A lone tryptophan sits in a loop of secondary thiamine-phosphate synthase enzyme, the target of this design run. The site around it included a string of acidic loop residues, a short helix beginning with proline, and a pair of arginines. The starting design was a 65-residue minibinder with two helices. All structures and outcomes here were computed, so each verdict reflects a predicted interface and not a measured affinity.

Target sequence: MLFRKELTFPTDRREDLVDITAEINAVISESGMDSGVCNIYVPHATSGVVVNENDDPNIIEDVLGTLRKMAPRGSFLHDRIDGNGDAHVKSAIVGPSESIPFENRRLLLGTWQSVMLCEFDGPKYGRKVIVTLFTG

Starting binder sequence: GLEADERLFRELMARLPELRKEIEALDAAGPGAQAEKDRVKAESKVVNNLARRTMHRIEAYREAQ

Predicted starting complex, target first:
Amino acid sequence: MLFRKELTFPTDRREDLVDITAEINAVISESGMDSGVCNIYVPHATSGVVVNENDDPNIIEDVLGTLRKMAPRGSFLHDRIDGNGDAHVKSAIVGPSESIPFENRRLLLGTWQSVMLCEFDGPKYGRKVIVTLFTG
Amino acid sequence: GLEADERLFRELMARLPELRKEIEALDAAGPGAQAEKDRVKAESKVVNNLARRTMHRIEAYREAQ
């Protein structure tokens, strides 16, 4: 069985990690499925998704700060066309998707795991997130 | 203002370790404590989000100087 829903999130800063865990759990509840695999896909070349801690503001600062050191703004050939070459590289580093099992109608996340949408080229009015649930 | 937001930020950051200890204790208590763990996690998310917004306001004040 398959259930799919498209979510849209605004982003307010050039770079941010936005916790979308509650919204994904709401999709699982809407589906009526008890257990399966949840695929989360971000169809944007300057965005991404990670599973990491969002229980300390410093984690997000450390992630974004480290990515800035790895892919400094203004350093890329793509900047000849668009001023966002760093956003494309950061997106490629973190990746556009996650697959997470769910059971008891919620994501099977560890205590310190959250699903976070990555913004590297914001602000944006609507970043799309595609949630696909599979049950056997 | 800046001074008020700096005090708020310190208070919020001091609260996060307290909530973390509660969550760790509820985690160790096992599945029977899940509802209470969810409640404390939700409070921790609110505190964390407000701390982040406050940090950003402080940055904006300092950039405007």

Each round was built on, and compared with, the best design up to that point, called the incumbent. Substitutions always refer to the binder, and target residues are marked as such.

## Round 1

His56Leu replaced a second-helix histidine that rested against target Arg13. Predicted binding was essentially unchanged, and the starting design stayed on as incumbent. Leucine lay against the same arginine, suggesting that this contact needed a packing surface more than the polar imidazole ring.

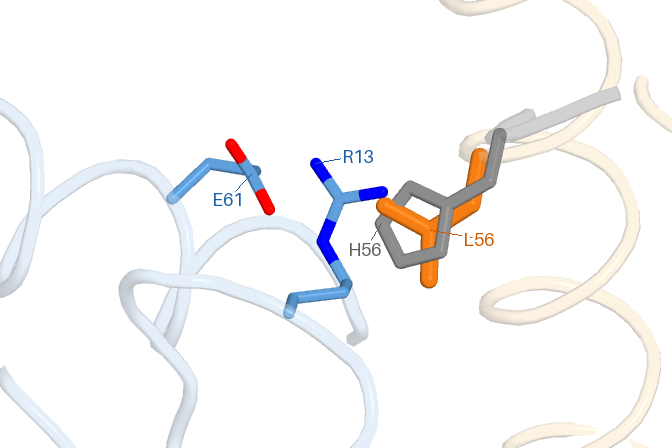
His56Leu beside target Arg13 and Glu61, with the old side chain in gray, the new one in orange and target residues in blue. Here and below, any dashes link polar atoms that lie close in one sampled model; the text follows the consensus of the predictions, so the two can differ.

## Round 2

Leu16Val + Asp27Asn + Asn48Gln altered residues that respectively packed on target Pro57, hydrogen-bonded to target Thr111, and bonded to target Asn54, backbone included. The combination was predicted to be harmless but no improvement, and was dropped. Asn27 kept its hydrogen bond, the shorter Val16 only grazed the target, and Gln48 traded the backbone bond for broader packing. Small gains and losses may have cancelled.

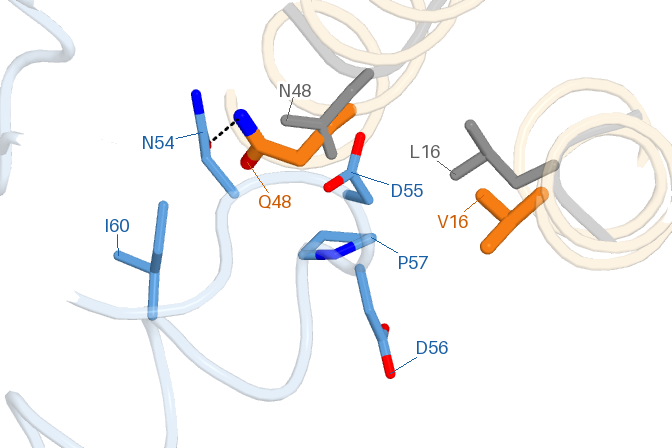
Asn48Gln and Leu16Val with target Asn54, Asp55, Asp56, Pro57 and Ile60.

## Round 3

Ile23Phe + Asp38Tyr + Arg52Val changed an isoleucine lying on target Trp112 and the salt-bridge partners of target Arg106 and Asp16, respectively. The result was a far poorer predicted binder and was rejected. It could not be placed reliably on the target, so no new contacts could be read. Removing both charge pairs was a plausible cause, although the added aromatic bulk may also have interfered.

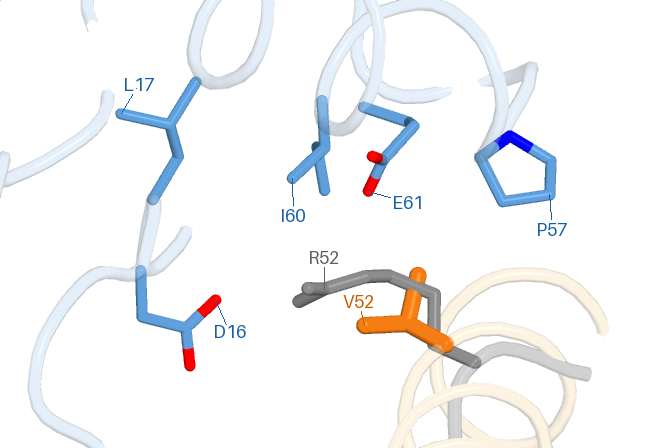
Arg52Val among target Asp16, Leu17, Pro57, Ile60 and Glu61.

## Round 4

Met55Gln + His56Leu + Ala60Asp fell near the end of the second helix. Met55 had packed on target Glu61 and His56 on target Arg13, while Ala60 had no lasting contact. This design was predicted to bind better and became the incumbent. Gln55 hydrogen-bonded to target Asn58, and Asp60 formed a salt bridge with target Arg13, on which Leu56 still packed. Since His56Leu alone had been neutral, the new polar pairings were the likelier source of the gain, though neither was isolated.

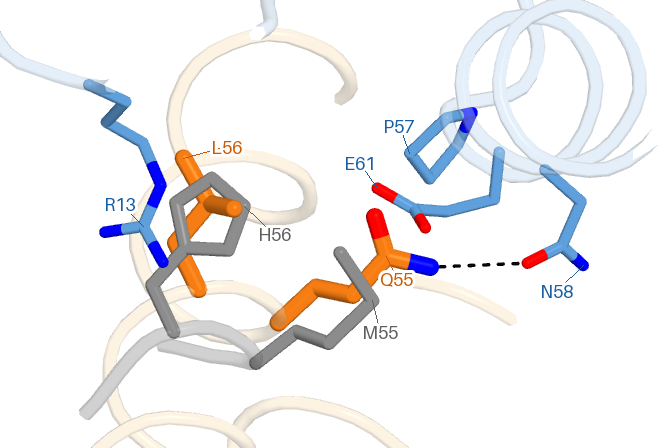
Met55Gln and His56Leu with target Arg13, Pro57, Asn58 and Glu61.

## Round 5

Pro17Val removed a first-helix proline that had no regular contact with the target. A predicted gain followed, and the substitution was carried forward. Valine stayed clear of the target too, but binder Phe9 now packed on target Pro57, and binder Asp27 regained its packing on target Thr111. Proline lacks the backbone NH used in helical hydrogen bonding, so its removal may have let the helix settle more closely along the site.

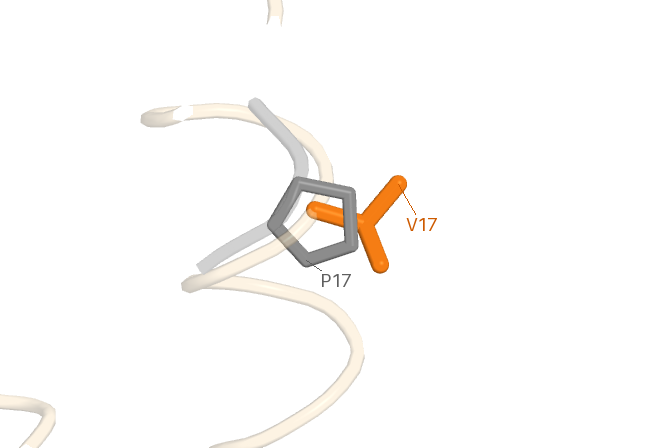
Pro17Val, with no target residue near enough to be drawn.

## Round 6

In Asp27Glu + Glu43Lys + Glu59Ile, the original Asp27 bonded to and packed on target Thr111, Glu43 made no steady contact, and Glu59 lay near the like-charged target Glu61. The set was predicted to be helpful and passed into the incumbent. Glu27 kept the hydrogen bond, Lys43 remained out of contact, and Ile59 packed on target Glu61. Relief of repulsion was a likely contributor, as was a less negative binder facing an acidic site, but the individual effects were not separated.

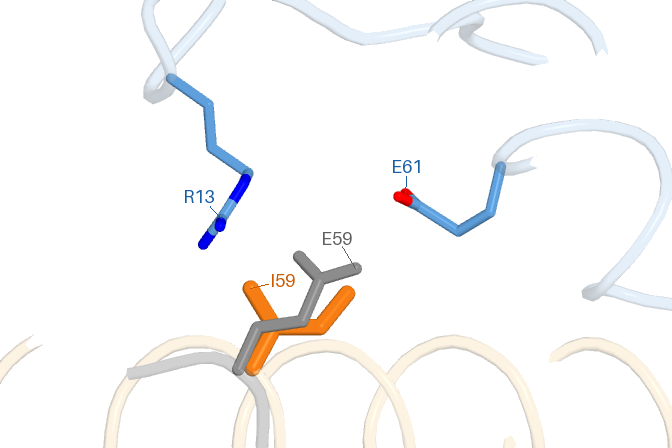
Glu59Ile with target Arg13 and Glu61.

## Round 7

Glu27Val + Lys45Arg + Asn48His targeted polar contacts. Glu27 bonded to target Thr111, Lys45 to target Asp19, Asp55, Ser114 and the Asn54 backbone, and Asn48 to target Asn54 and the loop backbone. The variant was predicted to bind worse and was set aside. Val27 could only pack, Arg45 kept the salt bridges but lost target Ser114, and His48 lost the backbone bonds. The added packing apparently did not repay the missing hydrogen bonds.

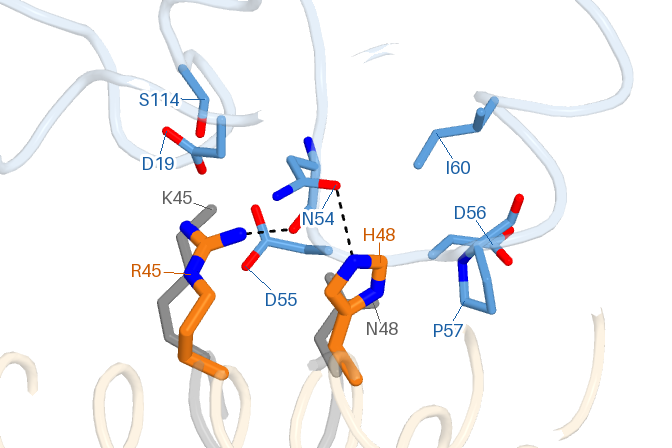
Asn48His and Lys45Arg with target Asp19, the Asn54 to Pro57 stretch, Ile60 and Ser114.

## Round 8

Ile23Ser shortened the first-helix side chain that lay on target Trp112. This brought a predicted loss, and isoleucine was retained. Serine hardly reached the indole ring, while binder Lys37 lost its bond to target Thr111 and binder Lys45 its bonds to target Asn54 and Asp55. Nonpolar contact with the tryptophan probably helped hold the neighbouring polar groups in register.

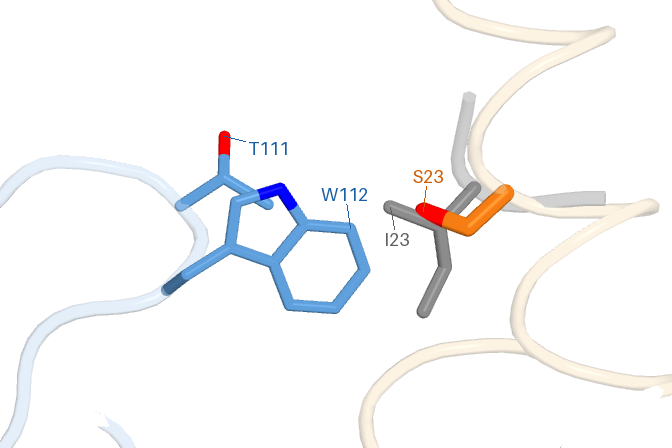
Ile23Ser beside target Thr111 and Trp112.

## Round 9

Met13Gln + Glu27Lys + Lys45Pro replaced a methionine packed on target Pro57, the glutamate bonded to target Thr111, and the lysine bridging target Asp19 and Asp55. Predicted binding was much worse, and the incumbent stood. Gln13 left the target proline, Lys27 packed without a hydrogen bond, and Pro45 merely brushed the lysine's former partners. Losing that charge while putting proline inside a helix was probably costly, though the other substitutions may have added to the loss.

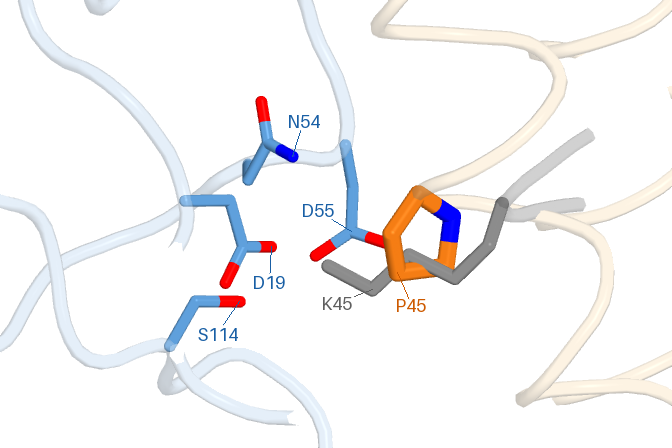
Lys45Pro with target Asp19, Asn54, Asp55 and Ser114.

## Round 10

Arg20Glu reversed the charge of a first-helix residue that paired with target Glu53 and packed on target Trp112. The reversal was predicted to be harmful and was not kept. Glutamate still lay on the tryptophan, but the salt bridge disappeared, as did that between binder Lys45 and target Asp19. Packing alone seemed insufficient beside a loop so rich in carboxylates.

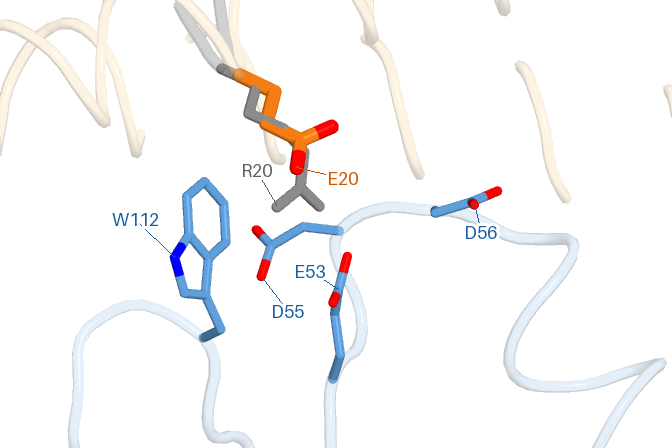
Arg20Glu with target Glu53, Asp55, Asp56 and Trp112.

## Round 11

Leu16Arg + Glu24Gln + Leu56Lys involved a leucine that skimmed target Asp55 and Pro57, a glutamate that skimmed target Trp112, and the leucine on target Arg13. A large predicted loss ruled the design out. Arg16 bonded to the target Asp55 backbone, Gln24 packed on the tryptophan, and Lys56 paired with target Asp16. However, binder Lys41 and Lys45 lost their salt bridges to target Asp55 and Asp19, respectively. The extra positive charges may have disturbed established pairings.

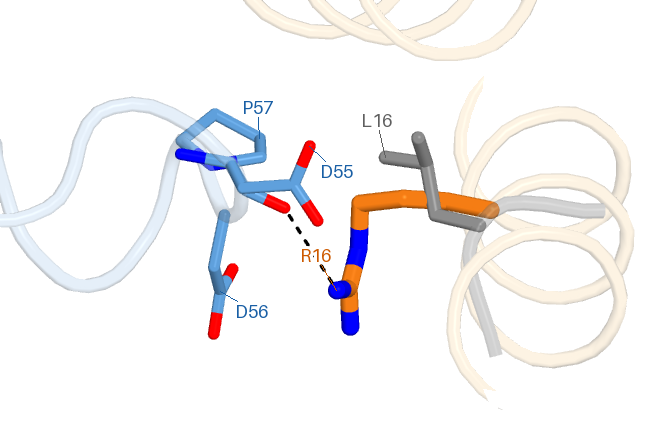
Leu16Arg near target Asp55, Asp56 and Pro57.

## Round 12

Phe9Ser + Glu27Ser + Ile59Phe changed the residues contacting target Pro57, Thr111 and Glu61, in that order. The outcome was a poorer predicted binder, which was discarded. Ser9 and Phe59 had no persistent contacts, and Ser27 scarcely reached the threonine. The serines were presumably too short, and the rigid ring may not have fitted where isoleucine had.

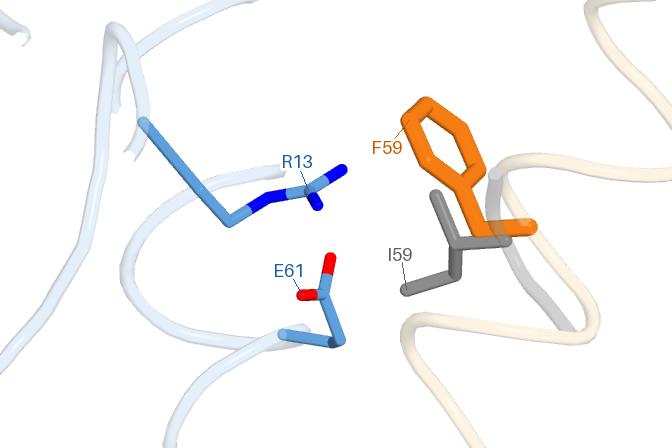
Ile59Phe with target Arg13 and Glu61.

## Round 13

Leu16Tyr + Asn48Leu + Ala51Met acted around the target's acidic loop. Leu16 touched it lightly, Asn48 hydrogen-bonded to target Asn54 and the Asp56 backbone, and Ala51 packed on target Pro57. The design was predicted to bind far worse and went no further. Tyr16 and Leu48 packed on target Asp55 and Met51 on the proline, but position 48 lost all hydrogen bonding, and binder Lys45 lost target Asp19 and Asn54. Bulky groups probably crowded a surface that needed polar partners.

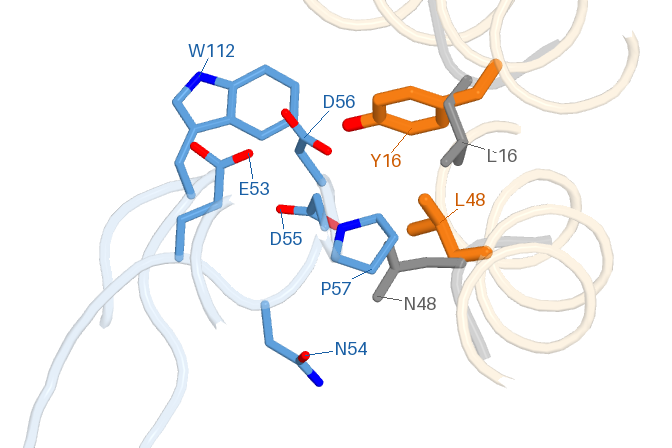
Asn48Leu and Leu16Tyr with target Glu53 through Pro57 and Trp112.

## Round 14

Arg52Leu + Leu56Ile + Ile59Glu exchanged an arginine that bridged target Asp16 and Glu61 and packed on target Pro57 and Ile60, along with the residues lying on target Arg13 and Glu61. The predicted loss was large, leaving the incumbent in place. Leu52 kept only the proline contact, and Ile56 packed as before. Glu59 paired with target Arg13 but again faced target Glu61, whose negative charge was presumably less tolerable without the binder's arginine.

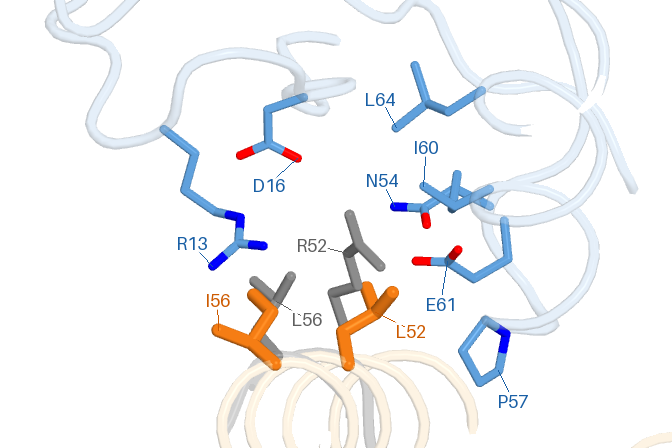
Arg52Leu and Leu56Ile with target Arg13, Asp16, Pro57, Ile60 and Glu61.

## Round 15

Ile23Pro revisited the isoleucine resting on target Trp112. It was predicted to be harmful and was not adopted. Proline still packed on the ring, yet binder Lys37 lost its bond to target Thr111, as it had with serine. The position appeared to need both nonpolar reach and an undistorted helix.

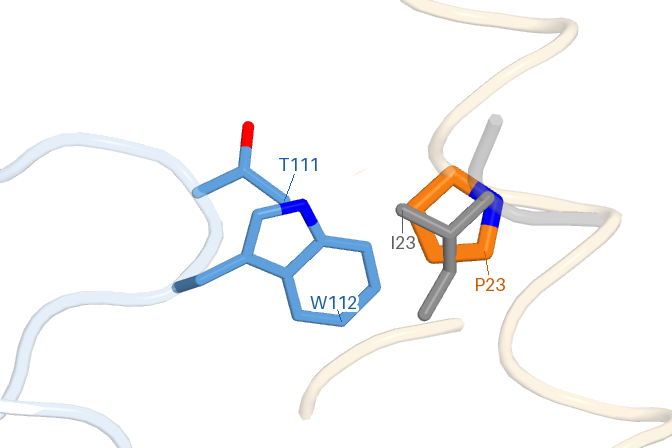
Ile23Pro beside target Thr111 and Trp112.

## Round 16

Arg52Gly deleted the side chain spanning target Asp16, Pro57, Ile60 and Glu61. On its own, this produced a much poorer predicted binder, so arginine stayed. Glycine made only glancing contact with the proline, and binder Gln55 no longer packed there. Glycine may also have loosened the helix, but the large losses in the designs carrying valine or leucine here were consistent with a need for arginine's charge and length.

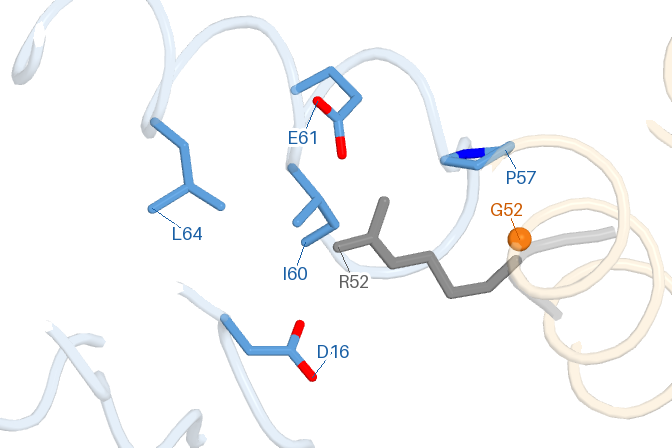
Arg52Gly with target Asp16, Pro57, Ile60, Glu61 and Leu64.

## Round 17

Gln55Lys replaced a glutamine that packed on target Pro57 and hydrogen-bonded to target Asn58. The variant was predicted to bind worse, and glutamine was kept. Lysine gave up both contacts and lay against target Glu61, as the original methionine had, without forming a salt bridge. The amide's fit to the asparagine seemed to matter more than added positive charge.

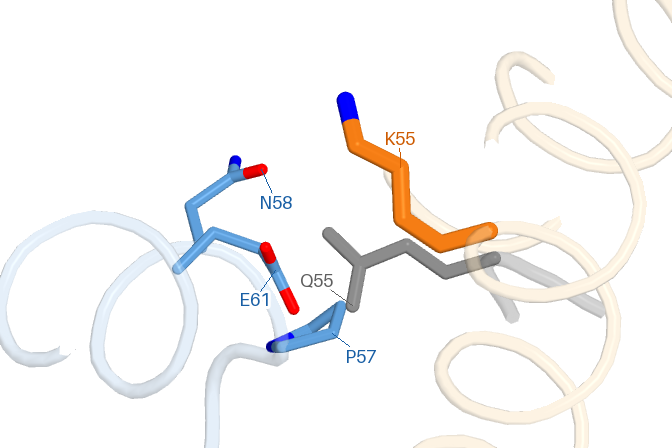
Gln55Lys with target Pro57, Asn58 and Glu61.

## The final design and the target's preferences

The best design was the incumbent from round 6, carrying Pro17Val + Asp27Glu + Glu43Lys + Met55Gln + His56Leu + Glu59Ile + Ala60Asp. It was a far better predicted binder than the start, with a confidently modelled interface.

Final binder sequence: GLEADERLFRELMARLVELRKEIEALEAAGPGAQAEKDRVKAKSKVVNNLARRTQLRIIDYREAQ

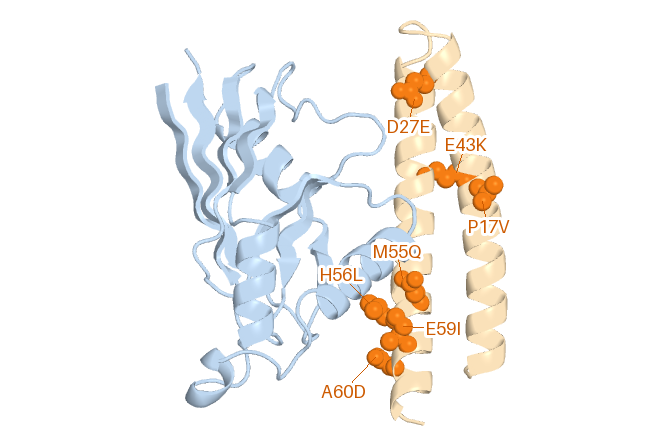
The final complex, with the target in pale blue, the binder in pale orange and side chains that differ from the start as orange spheres.

The predictions favored positive binder side chains placed against particular target carboxylates: Arg52 between Asp16 and Glu61, Arg20 at Glu53, and Lys41 and Lys45 at Asp55, the latter also reaching Asp19. They favored compact amides for hydrogen bonding, with binder Asn48 at the target's Asn54 loop and binder Gln55 at target Asn58. Nonpolar packing came from binder Ile23 on target Trp112 and from binder Phe9, Met13 and Ala51 on target Pro57. At the edges, binder Asp38 and Asp60 paired with target Arg106 and Arg13, and binder Glu27 and Lys37 bonded to target Thr111.

Single substitutions gave the firmest evidence, at binder positions 17, 20, 23, 52 and 55, while the rest came largely from combinations and modelled contacts. Overall, the predictions favored avoiding proline within the helices, acidic residues facing target Glu53 or Glu61, bulky nonpolar groups on the acidic loop, and extra positive charges that displaced existing pairings.